# Substitutions at a minibinder's interface with a phage-related protein

The target was a phage-related protein with this sequence: MNTLKAVVWMGSSKDDLIAFPADARREAGYQLESVQRGEEPQDWKPMSSIGPGVREIRIREPSGAFRVMYLATRPEAIYVLHCFQKKSQQTSRQDLALAKARLKAVSNAT

The starting minibinder had this sequence: SKRKAVIEKAIIVIESVILANFFWKYSDEEVEREEKRKRKGLPEKLKRFLKEFLRLYEEEGLSFAEAMQKVIALIQAQ

This is the structural model for those sequences.
């Protein structure tokens, strides 16, 4: 029997995920739950440019393409860094910068 | 200060865990109800769990991760 690893929402990431259209919100939550069980999401990629261990869950729904950037390598919790809709084929500099800033916030005291 | 940064981080973590729910699995009405319920007494819960975190971290000398793991377990046991 596994206790689900806790999720910590950096900055506005929880509100941003809540604001996803319902289909994307539900899928993001199911994939995060897999990460909470120590499993991998169904569709993810490493985001080494943000920092070591950072991953991005990729969600495609009729409503659009969505992303959840997270760090699961800390023993105490999964840190969700940034949740956003992808508006172009490349992740915007703003999205990358925000995730980097929130990763630094994770590291400063942990 | 370094202590201030640790406290600010601990508050972020503890608050996130207290307010945790799986809102994506429930109707909007169910999510709203659970958010309201979990926010009841939040300041008092935060103070209590932050005090225990600081005891583990400062008095017992546990690492941030170790102290926080213990506090998270206490929060989730409620």
């Amino acid at each position: 029997m596994n206790t689900l690893k806790a999720v910590v929402w950096m900055g506005s990431s929880k509100d941003d995920l809540i604001a996803f259209p319902a289909d994307a919100r539900r899928e993001a939550g199911y994939q995060l739950e897999s990460v909470q069980r120590g499993e991998e999401p169904q569709d993810w990629k490493p985001m080494s440019s943000i920092g070591p261990g950072v991953r991005e869950i990729r969600i495609r729904e009729p409503s659009g393409a969505f992303r959840v950037m997270y760090l699961a390598t800390r023993p105490e919790a999964i840190y969700v860094l940034h949740c956003f809709q992808k508006k172009s084929q490349q992740t915007s500099r703003q999205d990358l910068a925000l995730a980097k800033a929130r990763l630094k916030a994770v590291s400063n005291a942990t | 200060s370094k202590r201030k940064a640790v406290i600010e981080k601990a508050i972020i973590v503890i608050e996130s865990v207290i307010l945790a729910n799986f809102f994506w699995k429930y109707s909007d009405e169910e999510v709203e109800r659970e958010e309201k319920r979990k926010r009841k007494g939040l300041p008092e819960k935060l103070k209590r769990f932050l005090k225990e975190f600081l005891r583990l971290y400062e008095e017992e000398g546990l690492s941030f991760a170790e102290a926080m793991q213990k506090v998270i377990a206490l929060i989730q046991a409620q």

Nothing was measured in a lab: every structure and every effect on binding was a computational prediction.

## The binder's loop and its flanking helices

The first variant carried F23N, and predicted binding deteriorated sharply versus the starting design. In the binder's loop, Phe23 had nestled among the target's Trp9, Lys14, Leu17, Ile18 and Arg25. Asn23 held none of these contacts, and the binder's neighboring Phe22 also came away from target Leu4. A small polar amide is probably a poor match for a site lined with nonpolar groups and the carbon stems of lysine and arginine. The starting design remained the template, meaning the best design so far and the basis for the next variant.

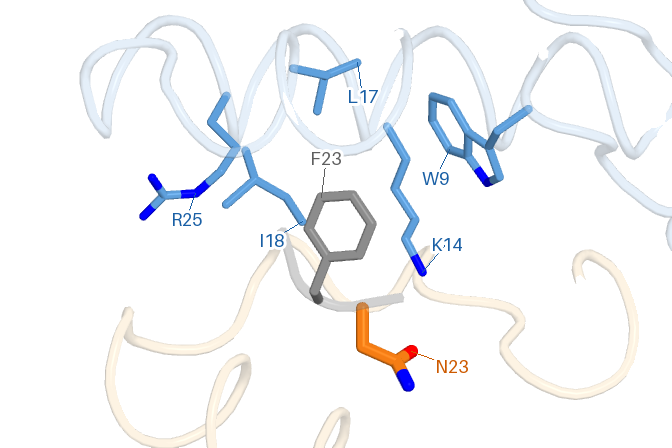
F23N is shown with the old side chain in gray, the new one in orange, and target residues Trp9, Lys14, Leu17, Ile18 and Arg25 in blue. Each close-up shows one of several predicted models, with close polar atoms joined by dashes; a bond that most other predictions lack is treated as absent in the text.

V6I, in the binder's first helix, was expected to leave affinity intact. Val6 had rested against target Ala109, which the larger isoleucine only grazed. Elsewhere, the binder's loop gained contacts with target Glu33 and Arg25, while binder Lys9 left target Ala105 and binder Gln69 lost its hydrogen bond to the backbone of target Pro75. These shifts may have offset one another, and the substitution was not kept.

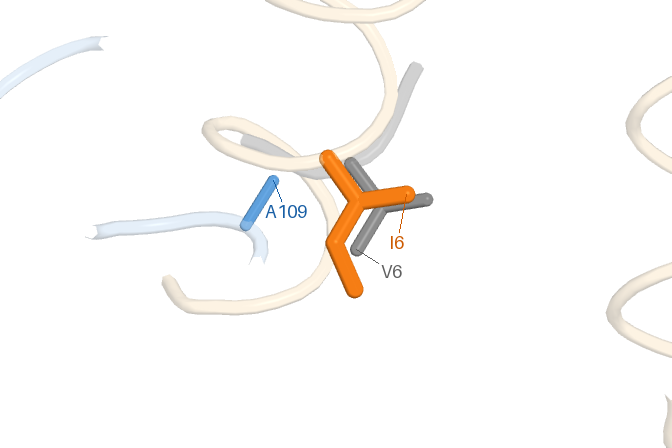
V6I is shown beside target Ala109.

After E35V, in the second helix, the binder was predicted to bind more loosely. Glu35 had formed a salt bridge with target Lys14, whereas the short, uncharged valine found no lasting partner. The contacts with target Ala105 and the Pro75 backbone also disappeared, but they had done so with V6I at no net cost, which points to the missing charge pair as the likelier cause. Glu35 stayed.

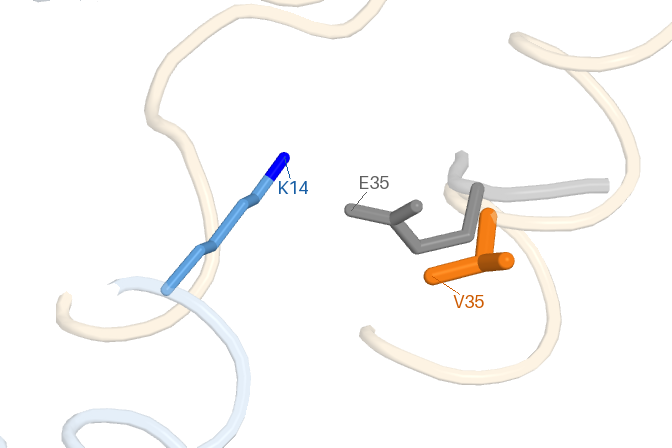
E35V is shown beside target Lys14.

Back in the loop, the prediction for F23A was a probable loss in affinity. Alanine still reached target Ile18 but gave up Trp9, Lys14, Leu17 and Arg25, and binder Phe22 again lost target Leu4. That remnant of nonpolar contact may be why the penalty was milder than with asparagine. Both variants suggested that this site needs a large hydrophobic group, and the template kept Phe23.

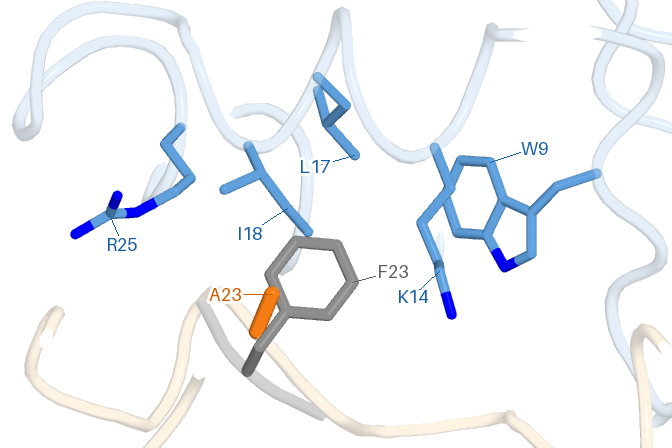
F23A is shown among target Trp9, Lys14, Leu17, Ile18 and Arg25.

W24Y, one step along the loop, would make binding weaker according to the prediction. Trp24 had lain against target Arg25 and Gly29. Tyrosine preserved both contacts and added packing and a hydrogen bond with target Glu33. The binder also gained a backbone hydrogen bond from Tyr26 to target Arg25 and a contact from Val31 to target Ile18. These additions did not explain the decline, and the variant was set aside.

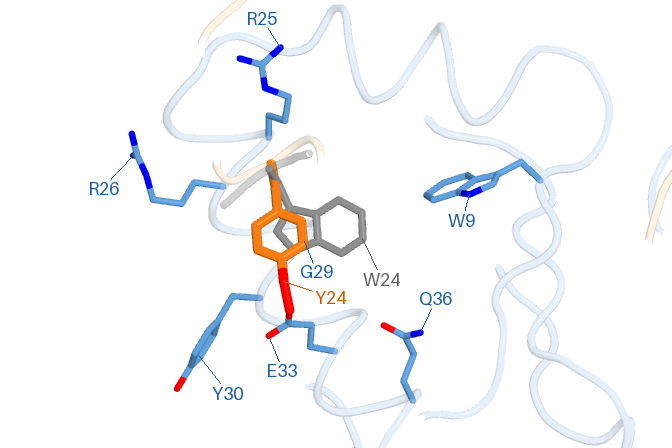
W24Y is shown with nearby target residues, including Arg25, Gly29 and Glu33.

When L19V was modeled in the first helix, the complex was stabilized. Leucine and valine made the same backbone hydrogen bond to target Lys14, so the local contact offered no explanation. Farther away, binder Lys9 traded target Ala105 for Tyr79 and a hydrogen bond to the Val106 backbone, while drawing near the positive Arg74. Binder Gln69 lost its hydrogen bond to target Pro75. The shorter, branched side chain may have changed how the helix settled. This variant became the template.

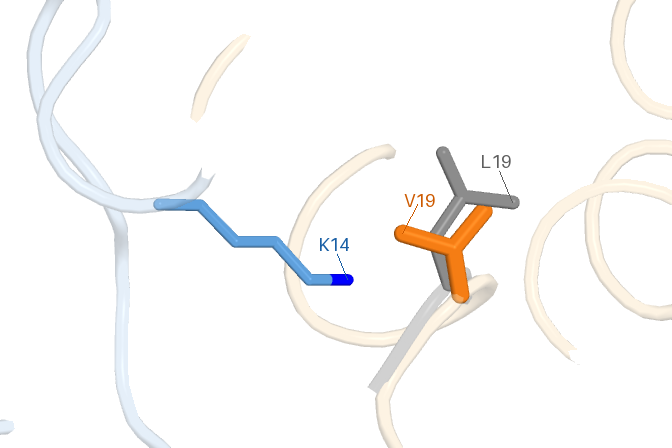
L19V is shown beside target Lys14.

## The fourth helix and the target's loop around Pro75

With F64N, predicted binding deteriorated versus the new template. Binder Phe64 had only brushed target Arg74, Glu76, Tyr79 and Ala109. Asparagine formed a hydrogen bond to the Ala109 backbone, and binder Lys9 gained a salt bridge with target Glu76. However, binder Ala65 and Ile72 lost their contacts with target Pro75 and Ala6, respectively. The ring may have helped position this helix despite touching the target so lightly. Phe64 was retained.

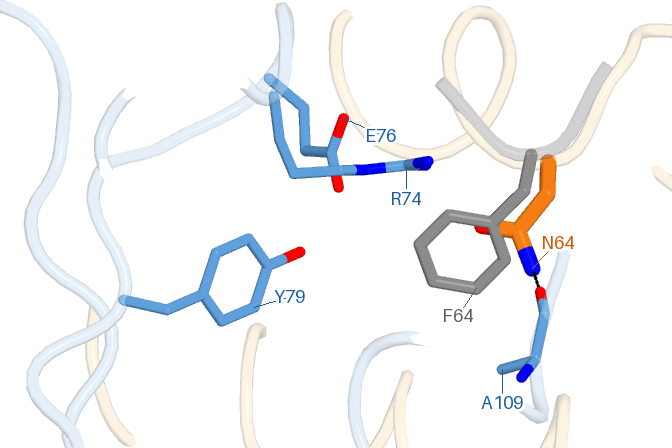
F64N is shown with target Arg74, Glu76, Tyr79 and Ala109.

A65N in the binder was expected to lower affinity. Like alanine, asparagine sat against target Pro75, and it added a hydrogen bond to target Arg74. No lost contact accounted for the result. One possibility is that the amide paid more to shed its surrounding water than the new bond returned. The template kept Ala65.

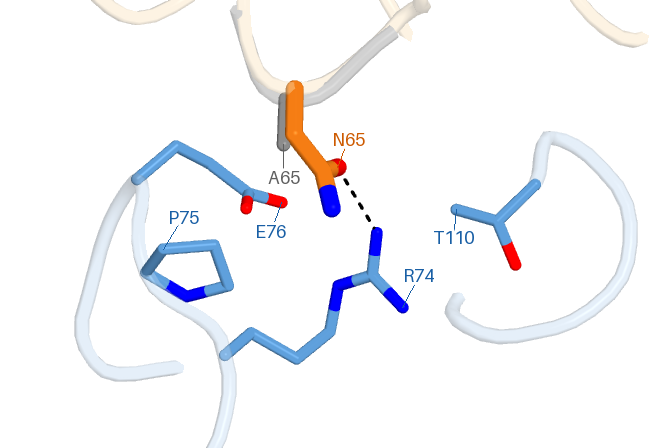
A65N is shown with target Arg74, Pro75, Glu76 and Thr110.

## Around the target's Arg25

After V31I, in the second helix, the binder was predicted to bind tighter. Val31 had touched target Ile18, and isoleucine, longer by one carbon, reached both Ile18 and Arg25. Those two residues also contacted binder Phe23, so the extra carbon plausibly extended an existing patch of hydrophobic packing. Ile31 joined Val19 in the template.

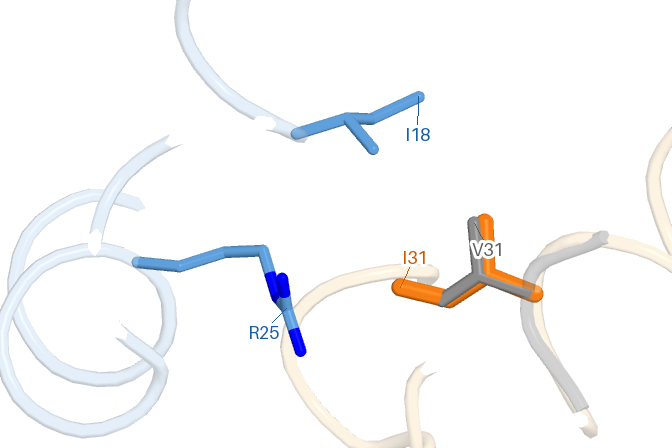
V31I is shown with target Ile18 and Arg25.

For W24F, the computed result was a large loss in affinity. In this template, binder Trp24 lay against target Arg25, Gly29 and Glu33 and made a hydrogen bond to Glu33. Phenylalanine, whose ring has no hydrogen bond donor, touched only target Arg26 and Gly29. Contacts shifted along the binder's first helix too: Val6 left target Ala109, and Lys9 moved from target Tyr79 and Arg74 to Ala105. Losing the hydrogen bond may have contributed, but tyrosine had made one and still fared poorly, so it could not be the whole story. Trp24 stayed.

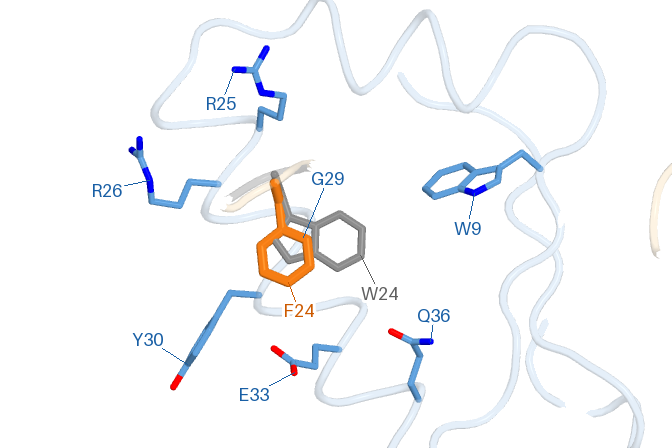
W24F is shown with nearby target residues, including Arg25, Arg26, Gly29 and Glu33.

## The first helix and the target's C-terminal end

V6L would make binding no different, on this prediction. Leucine met target Ala109 just as valine had, while binder Lys9 lost its contact with target Tyr79. The longer side chain found no additional partner, which suggested that extra bulk had little to offer here. The template was unchanged.

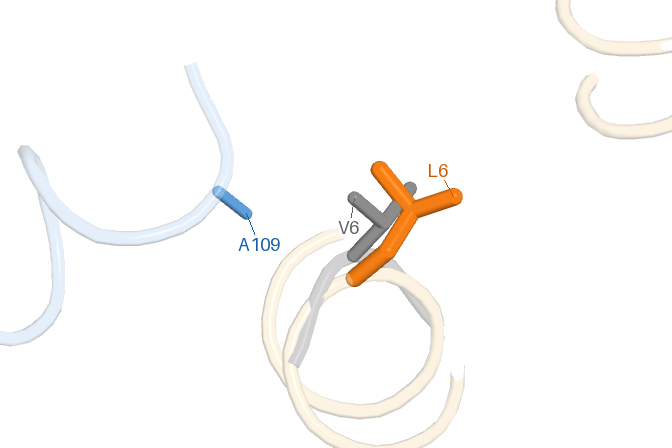
V6L is shown beside target Ala109.

When K9L was modeled, the complex with the target was stabilized. Binder Lys9 had contacted target Tyr79, Val106, Ala109 and Thr110 and made a hydrogen bond to the Val106 backbone, but its positive charge sat close to target Arg74. Leucine gave up that bond and Thr110, kept the other three packing partners, and added target Met10. Binder Lys2 and Ala5 also settled against target Ala109, with Ala5 reaching Asn108 as well.

A hydrophobic side chain probably suited this largely nonpolar patch while removing the charge repulsion, although the variant could not separate the two effects. Leu9 was carried forward with Val19 and Ile31.

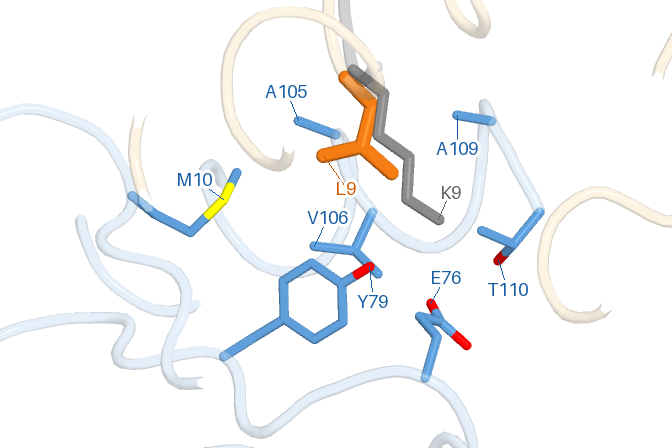
K9L is shown with nearby target residues, including Met10, Tyr79, Val106 and Ala109.

## Around the target's Glu33, and elsewhere on the binder

With F22Y, predicted binding held steady versus the template. In the binder's loop, Phe22 had touched target Leu4 and Glu33, while tyrosine kept only Glu33 and gained no hydrogen bond to the target through its hydroxyl. The Leu4 contact therefore looked dispensable, at least in this setting. Phe22 was left in place.

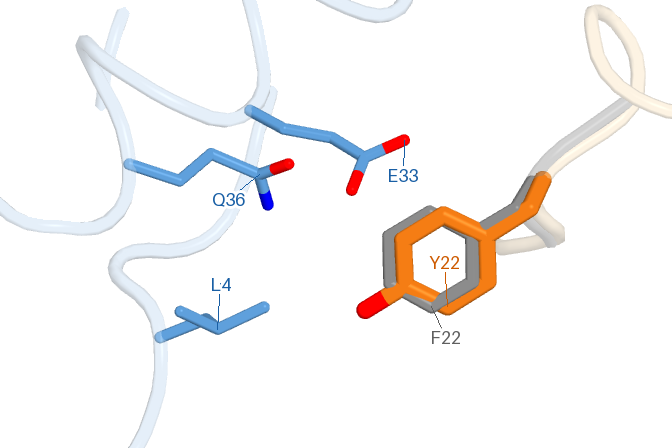
F22Y is shown with target Leu4, Glu33 and Gln36.

The prediction for R48K, in the binder's third helix, was probably no real difference in affinity. Neither arginine nor lysine made a lasting contact with the target. Exchanging one positive side chain for another away from the interface presumably left the target facing the same surface. The substitution was not adopted.

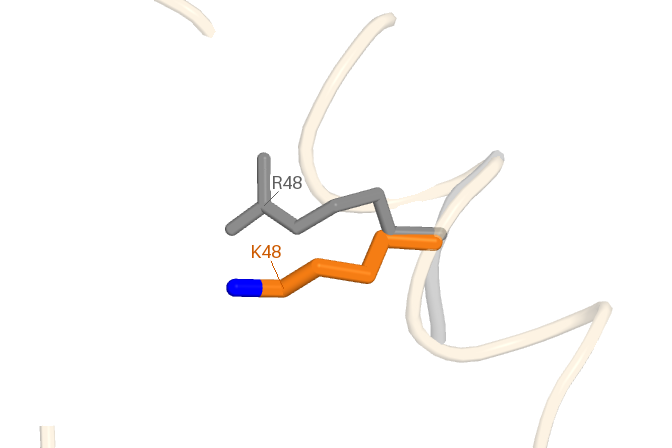
R48K is shown with no target residue close enough to draw.

K25Y, in the loop, would leave binding much the same according to the prediction. Lys25 had leaned on target Tyr30 and formed a salt bridge with Glu33. Tyrosine instead lay against target Arg26 and Glu33 and made a hydrogen bond to the latter, while binder Trp24 picked up target Trp9. The new contacts may have compensated for the lost charge pair. The template kept Lys25.

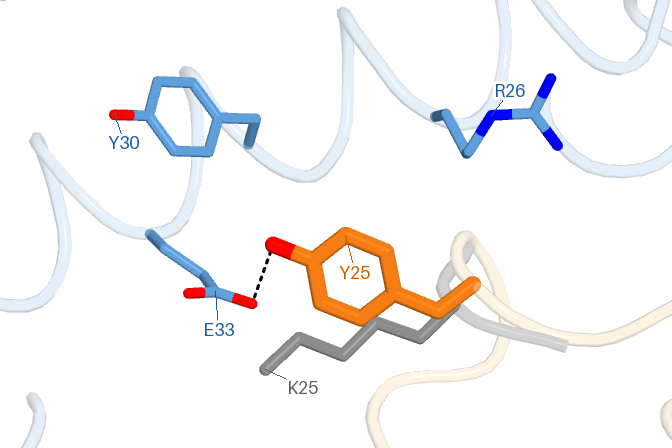
K25Y is shown with target Arg26, Tyr30 and Glu33.

When W24S was modeled, the stability of the complex was essentially unaffected. Binder Trp24 had by now been contacting target Arg25, Gly29, Tyr30 and Glu33. Serine retained Gly29, Tyr30 and the hydrogen bond to Glu33. Around it, binder Phe22 lost target Leu4 and Glu33, and binder Lys25 lost its salt bridge. Target Lys14 gained a backbone hydrogen bond with binder Val19, but also came near the like charge of binder Arg39.

The contacts did not clearly explain why serine was tolerated when tyrosine and phenylalanine were not, and each was tried on a different template. Trp24 was retained.

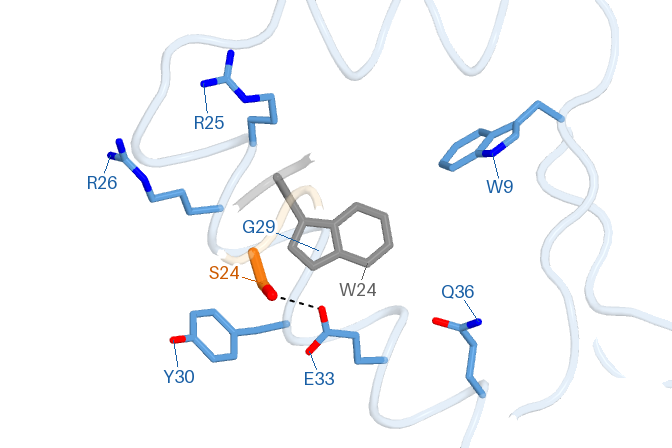
W24S is shown with nearby target residues, including Arg25, Gly29, Tyr30 and Glu33.

With V6G, in the first helix, predicted binding stayed level with the template. Glycine only skimmed target Ala109, where valine had rested, and binder Lys2 lost its contact with the same residue. Together with the isoleucine and leucine variants, this suggested that the side chain at position 6 contributed little. Val6 stayed.

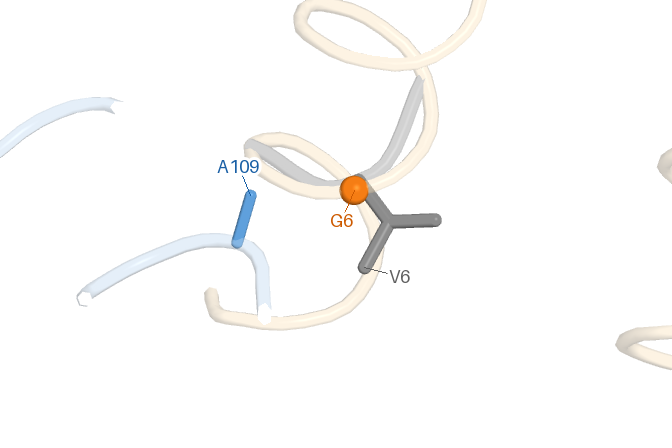
V6G is shown beside target Ala109.

## The whole interface

The best design overall carried K9L/L19V/V31I. It was predicted to bind far better than the starting design, and its interface was modeled with confidence.

Its sequence was: SKRKAVIELAIIVIESVIVANFFWKYSDEEIEREEKRKRKGLPEKLKRFLKEFLRLYEEEGLSFAEAMQKVIALIQAQ

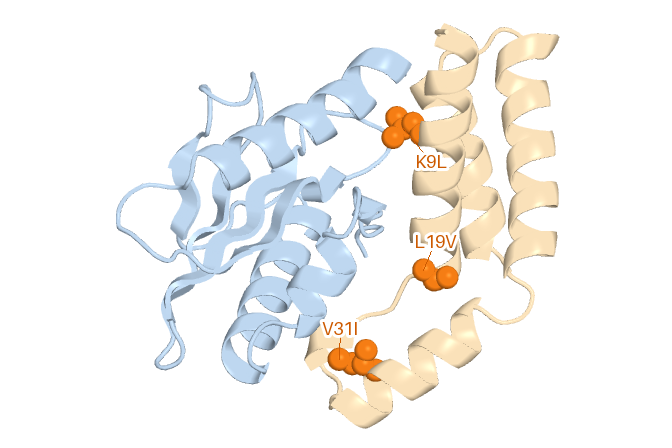
The final complex is shown with the target in pale blue, the binder in pale orange, and the side chains changed by K9L/L19V/V31I as orange spheres.

The predictions favored a binder with hydrophobic side chains on two patches of the target. One took a large ring, binder Phe23, among target Trp9, Lys14, Leu17, Ile18 and Arg25, with binder Ile31 alongside. The other, formed by target Met10, Tyr79, Val106 and Ala109, preferred leucine to lysine at binder position 9. Around these, the predictions favored an acidic residue at binder position 35 to pair with target Lys14, valine at 19, phenylalanine at 64 and a small alanine at 65. Binder position 24 accepted tryptophan or, in the final template, serine, both hydrogen bonded to target Glu33.

The choices to avoid in the binder, on these predictions, were a small or polar residue at 23, phenylalanine or tyrosine at 24, a positive charge at 9, valine at 35, and asparagine at 64 or 65. Positions 6, 22, 25 and 48 tolerated the substitutions tried. An added hydrogen bond was no guarantee of better predicted binding, whereas extending nonpolar contact at positions 9 and 31 went with a gain in both cases.